Designing a minibinder against the transcription elongation factor GreB

GreB is a bacterial transcription elongation factor that helps rescue backtracked RNA polymerase. The site considered here combines helices, strands and loops, with a mix of charged, polar and hydrophobic side chains.

The target sequence is: MSQEAPEPPDDTPEDEEAGEQAPFRRYLTRAGAERMHRELLQLLNEARPKVTAEVSAAAAQGDRSENAEYIYGKKRLREIDRRIRFLSKRLDTATIVTPSEQGDRSKVYFGATVTLEDEGGIRSTYQIVGSDEIDASGGRISVESPMGRALLRKALGDTVEVRRPRGEIELTLVDIRYD

The starting minibinder, 94 residues long, is: DNLLMDLVIDLFAVIIREFEGEEKEEFEKGYKALKIFFKYAEEGKLSGISKEEAKKAHEFARKLLEEASYFLSEAELRDMFNLVDRLDEEAKKQ

Here is the predicted structure of the unmutated complex.
């Protein structure tokens, strides 16, 4: 038997209009959306115009298919356009979550910043964010990761068990913040 | 690809804290090999890396992703595995 039961997402908020069309998560933190917006503007106002001008200059030579600068510039332009389309769509369809507006701060929900303590007393701090805004060294982890899923709806003092290749580890939730 | 390579490199900083002694030293050596490999990839020069160095970098990249899997969604893990495997195949061309 390959699968026994479907996931019951009772406690995971879903956007009613989007839940039937696409399986991806629509949530972004406000900070993440602001970072994506800044990148989009940099691409639109700086990177794309620069590469477009370079392609135009190379095209003026009349042998575009054999011009390395033209070929490279066209590739860069396609990559930039792909990124612009991604950022535009993600920002247009996102449900923006502002963590400081969380009403129930006693439990872990999307956008929470949590501090976890392992059995040796070592503490680590993570923010639960959308997949497209992760930053491992900065402590932002995906709500869809095993750790992120295990933390949802936990309260101070609760423990979570995380399965790793080096062995299972038990972590205790010692702080919840919504900044 | 450059954004994804940066994310993979970022995992090292988090995972290295779980290693001590000789294991940590071996992990740091793998990290250095991976950084060099990714630099070649960014510059479009993978055909110029030795097969032995490409193999070392690839093996380390996969180990790093396995060790860090609990931080990553299934989609993120798949994309990162696909990236490092694709770059290894590119390095084998020529």
């Amino acid at each position: 038997m390959s699968q026994e039961a479907p996931e019951p997402p009772d406690d995971t908020p879903e956007d009613e209009e989007a839940g039937e069309q696409a399986p991806f998560r629509r949530y972004l933190t406000r900070a993440g959306a602001e970072r994506m917006h800044r990148e989009l503007l940099q691409l639109l106002n700086e990177a794309r115009p620069k590469v477009t001008a370079e392609v135009s200059a190379a095209a003026a030579q009349g042998d575009r298919s054999e011009n390395a600068e033209y070929i490279y510039g066209k590739k860069r332009l396609r990559e930039i356009d792909r990124r612009i389309r991604f950022l535009s769509k993600r920002l247009d369809t996102a449900t923006i979550v502002t963590p400081s507006e969380q009403g129930d701060r006693s439990k872990v929900y999307f956008g929470a910043t949590v501090t976890l303590e392992d059995e040796g007393g070592i503490r680590s701090t993570y923010q639960i964010v959308g997949s497209d805004e992760i930053d491992a060294s900065g402590g932002r982890i995906s709500v869809e990761s095993p750790m992120g899923r295990a933390l949802l709806r936990k309260a101070l003092g609760d423990t979570v068990e995380v399965r790793r290749p080096r062995g299972e580890i038990e972590l205790t939730l010692v702080d919840i913040r919504y900044d | 690809d450059n954004l994804l390579m940066d994310l993979v490199i970022d995992l090292f900083a988090v995972i290295i804290r779980e290693f001590e002694g000789e294991e940590k030293e071996e992990f740091e050596k793998g990290y250095k090999a991976l950084k060099i490999f990714f630099k070649y990839a960014e510059e479009g020069k993978l055909s110029g890396i030795s097969k032995e160095e490409a193999k070392k970098a690839h093996e380390f990249a996969r180990k790093l992703l396995e060790e860090a899997s609990y931080f990553l969604s299934e989609a993120e893990l798949r994309d990162m595995f696909n990236l490092v495997d694709r770059l290894d195949e590119e390095a084998k061309k020529q």

Nothing here is measured in a lab, so every structure and outcome is a computed prediction. Each trial makes one substitution in the binder and is compared with the parent sequence, meaning the best design so far.

Trial 1 changes Phe19 to Leu, in a loop where the ring rests against the target's Arg166. The predicted effect on binding is negative. Leucine only grazes that arginine, which suggests that a flat aromatic face suits it better than a smaller, branched side chain.

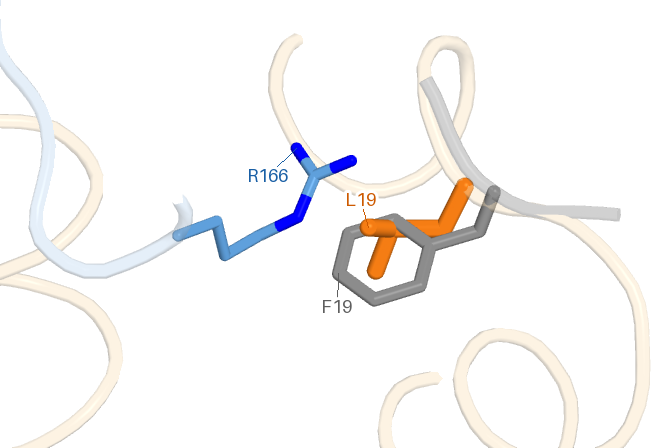
Phe19 to Leu beside target Arg166, with the old side chain gray, the new one orange and the target blue. In every panel, a dashed line is a polar contact in that particular model; the text follows the consensus of the predictions, so the two can differ.

Trial 2 changes Glu76 to Thr in helix 4, where the glutamate lies against the target's Ser131 and Ile134. The variant's modelled affinity is lower than that of the parent sequence. Threonine hardly reaches either residue, probably because it is too short.

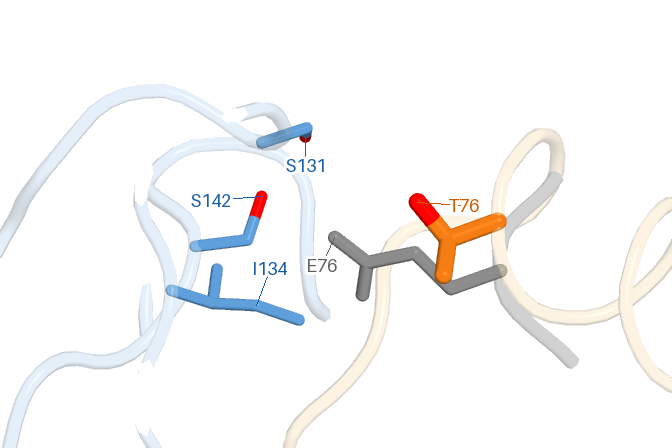
Glu76 to Thr, with target Ser131, Ile134 and Ser142.

Trial 3 changes Glu18 to Met. This helix 1 glutamate forms a salt bridge with the target's Arg164 and a backbone hydrogen bond to its Arg166. The variant is predicted to bind less tightly. Methionine only brushes target Tyr126 and Arg164, and the binder's Asp10 loses its hydrogen bond to target Ser137. A nonpolar side chain seems a poor partner for these arginines.

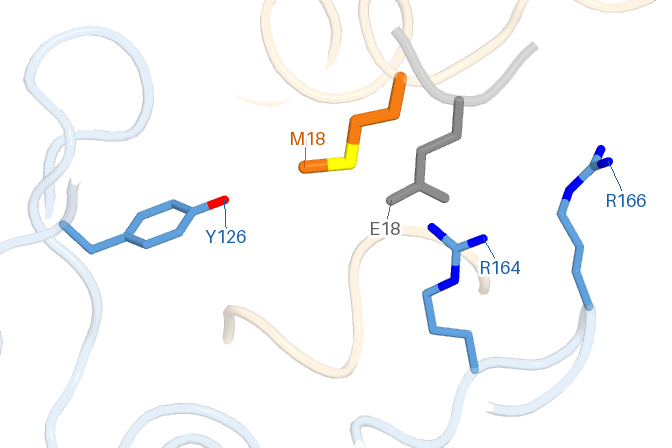
Glu18 to Met, with target Tyr126, Arg164 and Arg166.

Trial 4 changes Glu76 to Gln, again at the contact with target Ser131 and Ile134. In the prediction, the complex seems far more loosely bound. No reliable binding arrangement emerges, so there are no new contacts to read. Glutamine is about as long as glutamate, which hints that the carboxylate matters as well as reach.

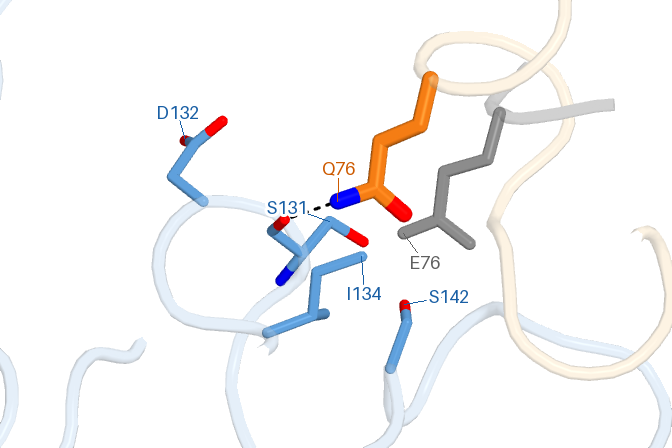
Glu76 to Gln, with target Ser131, Asp132, Ile134 and Ser142.

Trial 5 changes Phe19 to Gln, replacing the ring on target Arg166 with an amide. What this does, basically, is sharply reduce predicted binding. Gln19 keeps no consistent contact, and hydrogen bonds from binder Asp10 and Glu18 disappear, although binder Glu67 gains a salt bridge to Arg166. As with leucine, the likely cost is the lost aromatic surface.

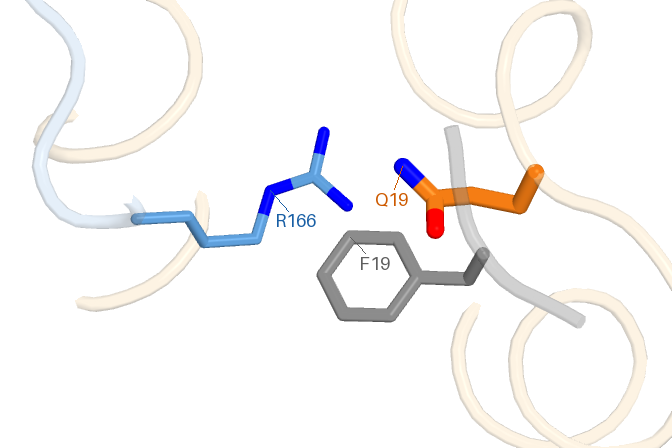
Phe19 to Gln beside target Arg166.

Trial 6 changes Glu67 to Trp in helix 3, where the glutamate also leans on target Arg166. In silico, affinity declines steeply. The binder cannot be placed with confidence, so contacts offer no explanation, though a bulky indole may simply crowd this loop of the target.

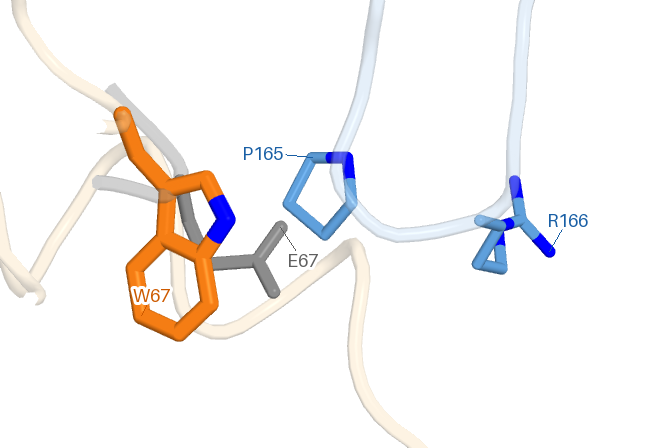
Glu67 to Trp, with target Pro165 and Arg166.

Trial 7 changes Leu3 to Tyr, early in helix 1, where leucine just skims the target's Arg83. The computed effect on binding is positive, and Tyr3 joins the parent sequence. Tyrosine settles against Arg83 and hydrogen bonds to the backbone of target Asp132. Its ring probably gives the arginine a broader surface, while its hydroxyl offers a polar contact that leucine cannot.

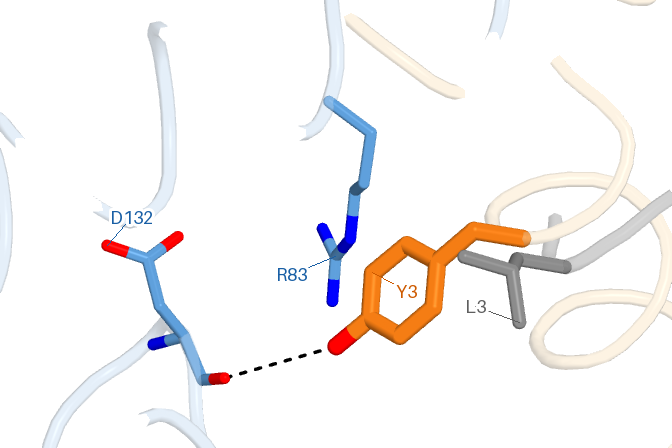
Leu3 to Tyr, with target Arg83 and Asp132.

Trial 8 changes Ala41 to Trp in helix 2, where alanine has only marginal contact with target Lys75. Predicted affinity is lower than that of the new parent sequence. Tryptophan merely grazes target Lys75 and Glu79. Binder Leu11 gains contact with target Ala136, but binder Glu23 loses its salt bridge to Arg166, and binder Ser73 its hydrogen bond to Ser131. The extra bulk may shift the binder without adding useful packing of its own.

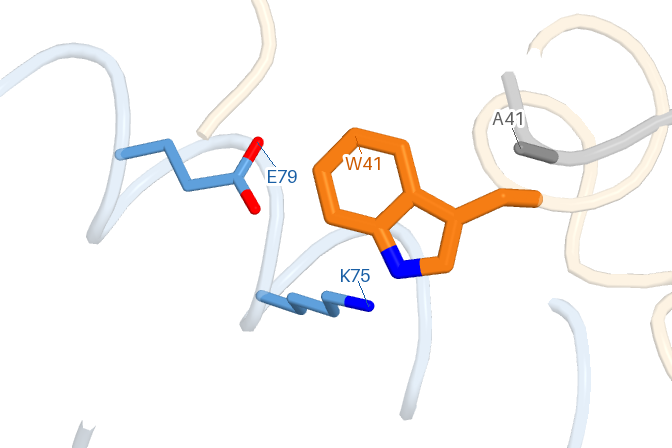
Ala41 to Trp, with target Lys75 and Glu79.

Trial 9 changes Leu72 to Ile, at a loop position in light contact with target Ile134, Ser145 and Pro146. The variant is expected to bind less tightly. Those light contacts persist, but the binder loses the Tyr3 hydrogen bond and the Glu23 salt bridge. Branching next to the backbone may alter the loop and, through it, how the binder sits.

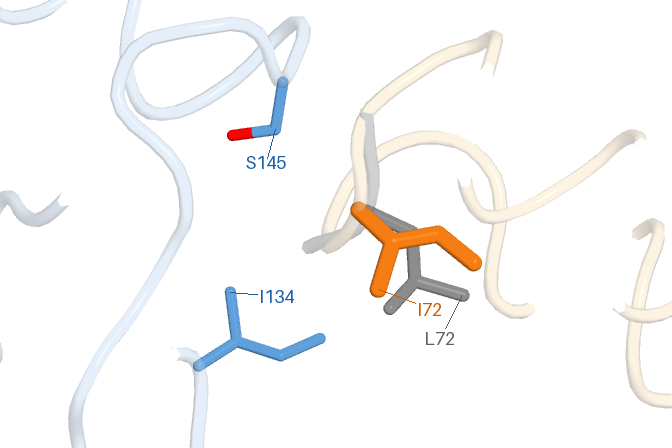
Leu72 to Ile, with target Ile134 and Ser145.

Trial 10 changes Phe71 to Leu in helix 3, where the ring nestles against target Tyr126, Ile141 and Met147. The modelled complex seems more tightly bound, so Leu71 is carried forward alongside Tyr3. Leucine keeps only the packing against Met147, so the contacts do not explain the gain. Perhaps a smaller hydrophobic side chain fits with less strain.

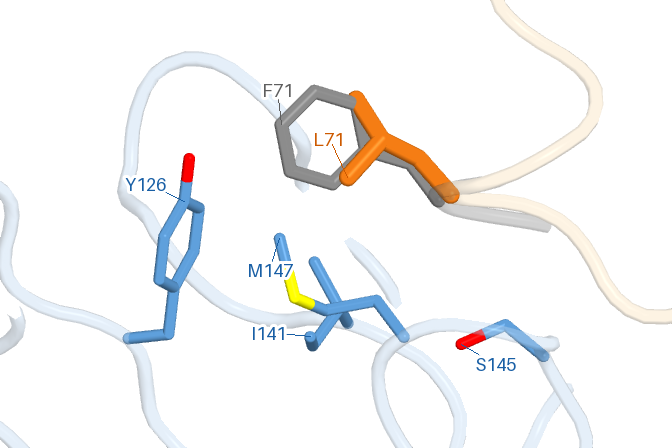
Phe71 to Leu, with target Tyr126, Ile141, Ser145 and Met147.

Trial 11 changes Asn2 to Ser, at a helix 1 position with no lasting target contact. Basically, this leaves predicted binding as it was, and the parent sequence keeps Asn2. Serine does not engage the target either, which probably explains the tie.

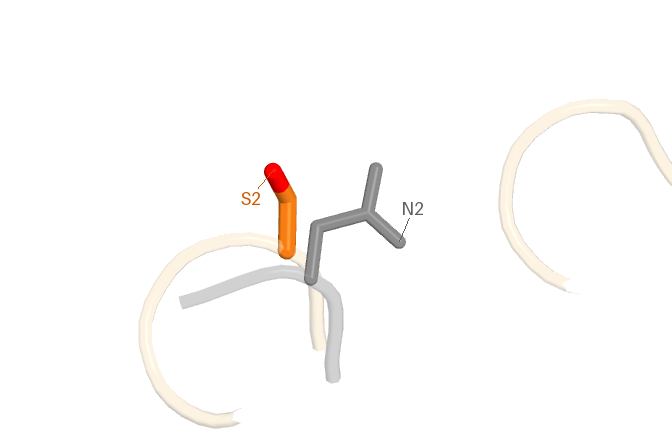
Asn2 to Ser, with no target residue near enough to show.

Trial 12 changes Glu66 to Leu in helix 3, where the glutamate only brushes target Pro165. In silico, affinity is about on par with the parent sequence, which stays unchanged. Leucine makes the same faint contact, suggesting that this position lies at the edge of the interface.

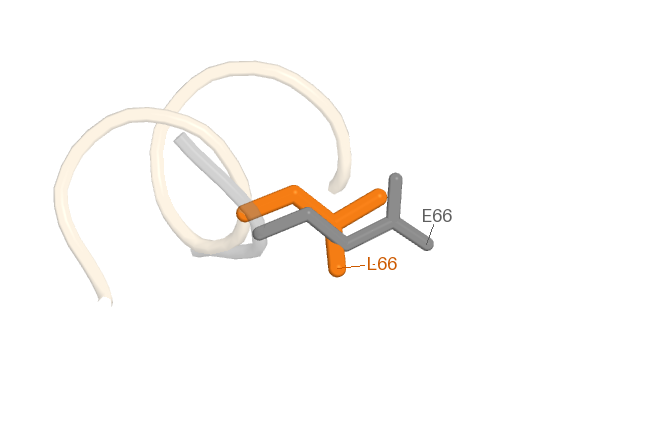
Glu66 to Leu, with no target residue close enough to be drawn.

Trial 13 changes Leu71 to Asn, where the leucine rests on target Met147. The predicted effect on binding is strongly negative. Asparagine scarcely meets target Ser145 and Met147. Some packing appears elsewhere, but binder Glu23 and Glu67 lose their hold on target Arg166. Since phenylalanine and leucine both fare better, this position appears to need a hydrophobic partner for the methionine.

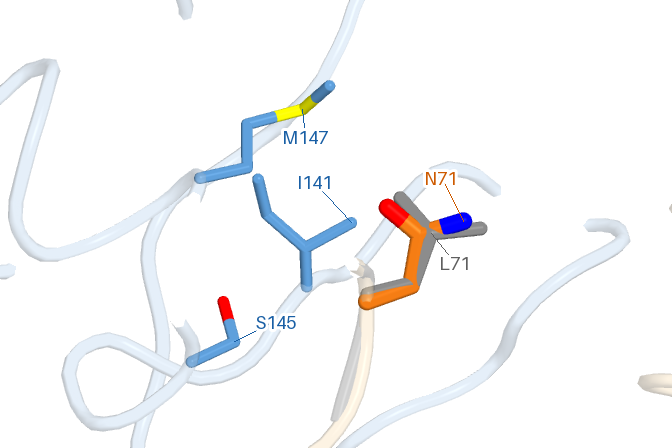
Leu71 to Asn, with target Ile141, Ser145 and Met147.

Trial 14 changes Leu72 to Thr, at the light contact with target Ile134, Ser145 and Pro146. The variant's computed affinity is far lower. Threonine touches the same residues just as faintly, while binder Glu76 loses a hydrogen bond to target Ser131. The contacts hardly account for so large a drop. Like isoleucine, threonine branches next to the backbone, and its polarity may disturb the loop further.

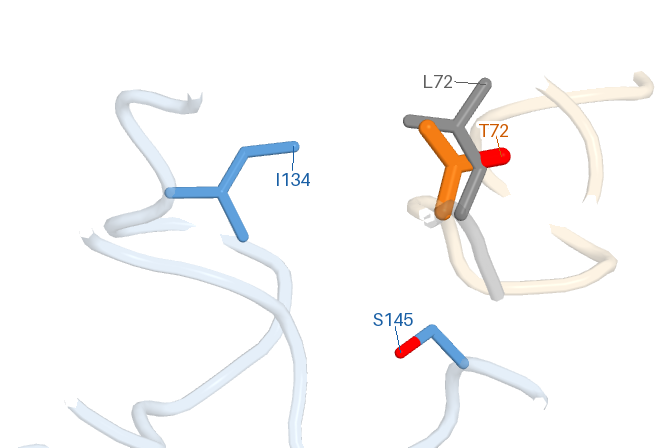
Leu72 to Thr, with target Ile134 and Ser145.

Trial 15 changes Glu18 to Gln. The glutamate lies along target Arg164, forms a salt bridge with it and makes a backbone hydrogen bond to Arg166. The variant is predicted to bind about as tightly as the parent sequence, and Glu18 stays. Glutamine gives up those polar bonds but sits against both arginines. Taken with the methionine result, this suggests that shape and polarity matter more here than charge.

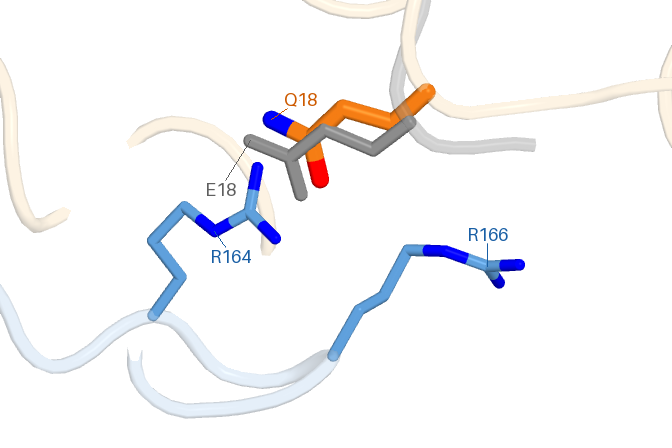
Glu18 to Gln, with target Arg164 and Arg166.

The best design overall carries Leu3 to Tyr and Phe71 to Leu. It is predicted to bind far better than the starting design, with a confidently modelled interface. Tyr3 still lies against target Arg83, although its hydrogen bond to Asp132 no longer appears.

Its sequence is: DNYLMDLVIDLFAVIIREFEGEEKEEFEKGYKALKIFFKYAEEGKLSGISKEEAKKAHEFARKLLEEASYLLSEAELRDMFNLVDRLDEEAKKQ

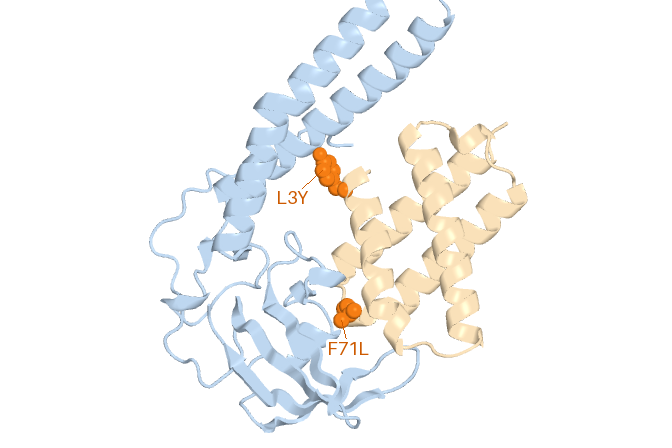
The whole final complex, with the target pale blue, the binder pale orange and the Tyr3 and Leu71 side chains as orange spheres.

Against this site, the predictions favor aromatic rings at binder positions 3 and 19, facing target Arg83 and Arg166. Around target Arg164 and Arg166, they favor glutamate or glutamine at binder position 18 and keeping Glu67. They also favor leucine at 71 against target Met147, leucine at 72, and glutamate at 76 against target Ser131 and Ile134. Binder Asp10, Glu23 and Tyr70 help carry the modelled interface, at target Ser137, Arg166 and Met147 respectively, though no trial substitutes them. Positions 2 and 66 tolerate the substitutions tried. The predictions disfavor tryptophan at 41 or 67, methionine at 18, losing the ring at 19, a small polar residue at 71, branching next to the backbone at 72, and shortening or neutralizing the side chain at 76.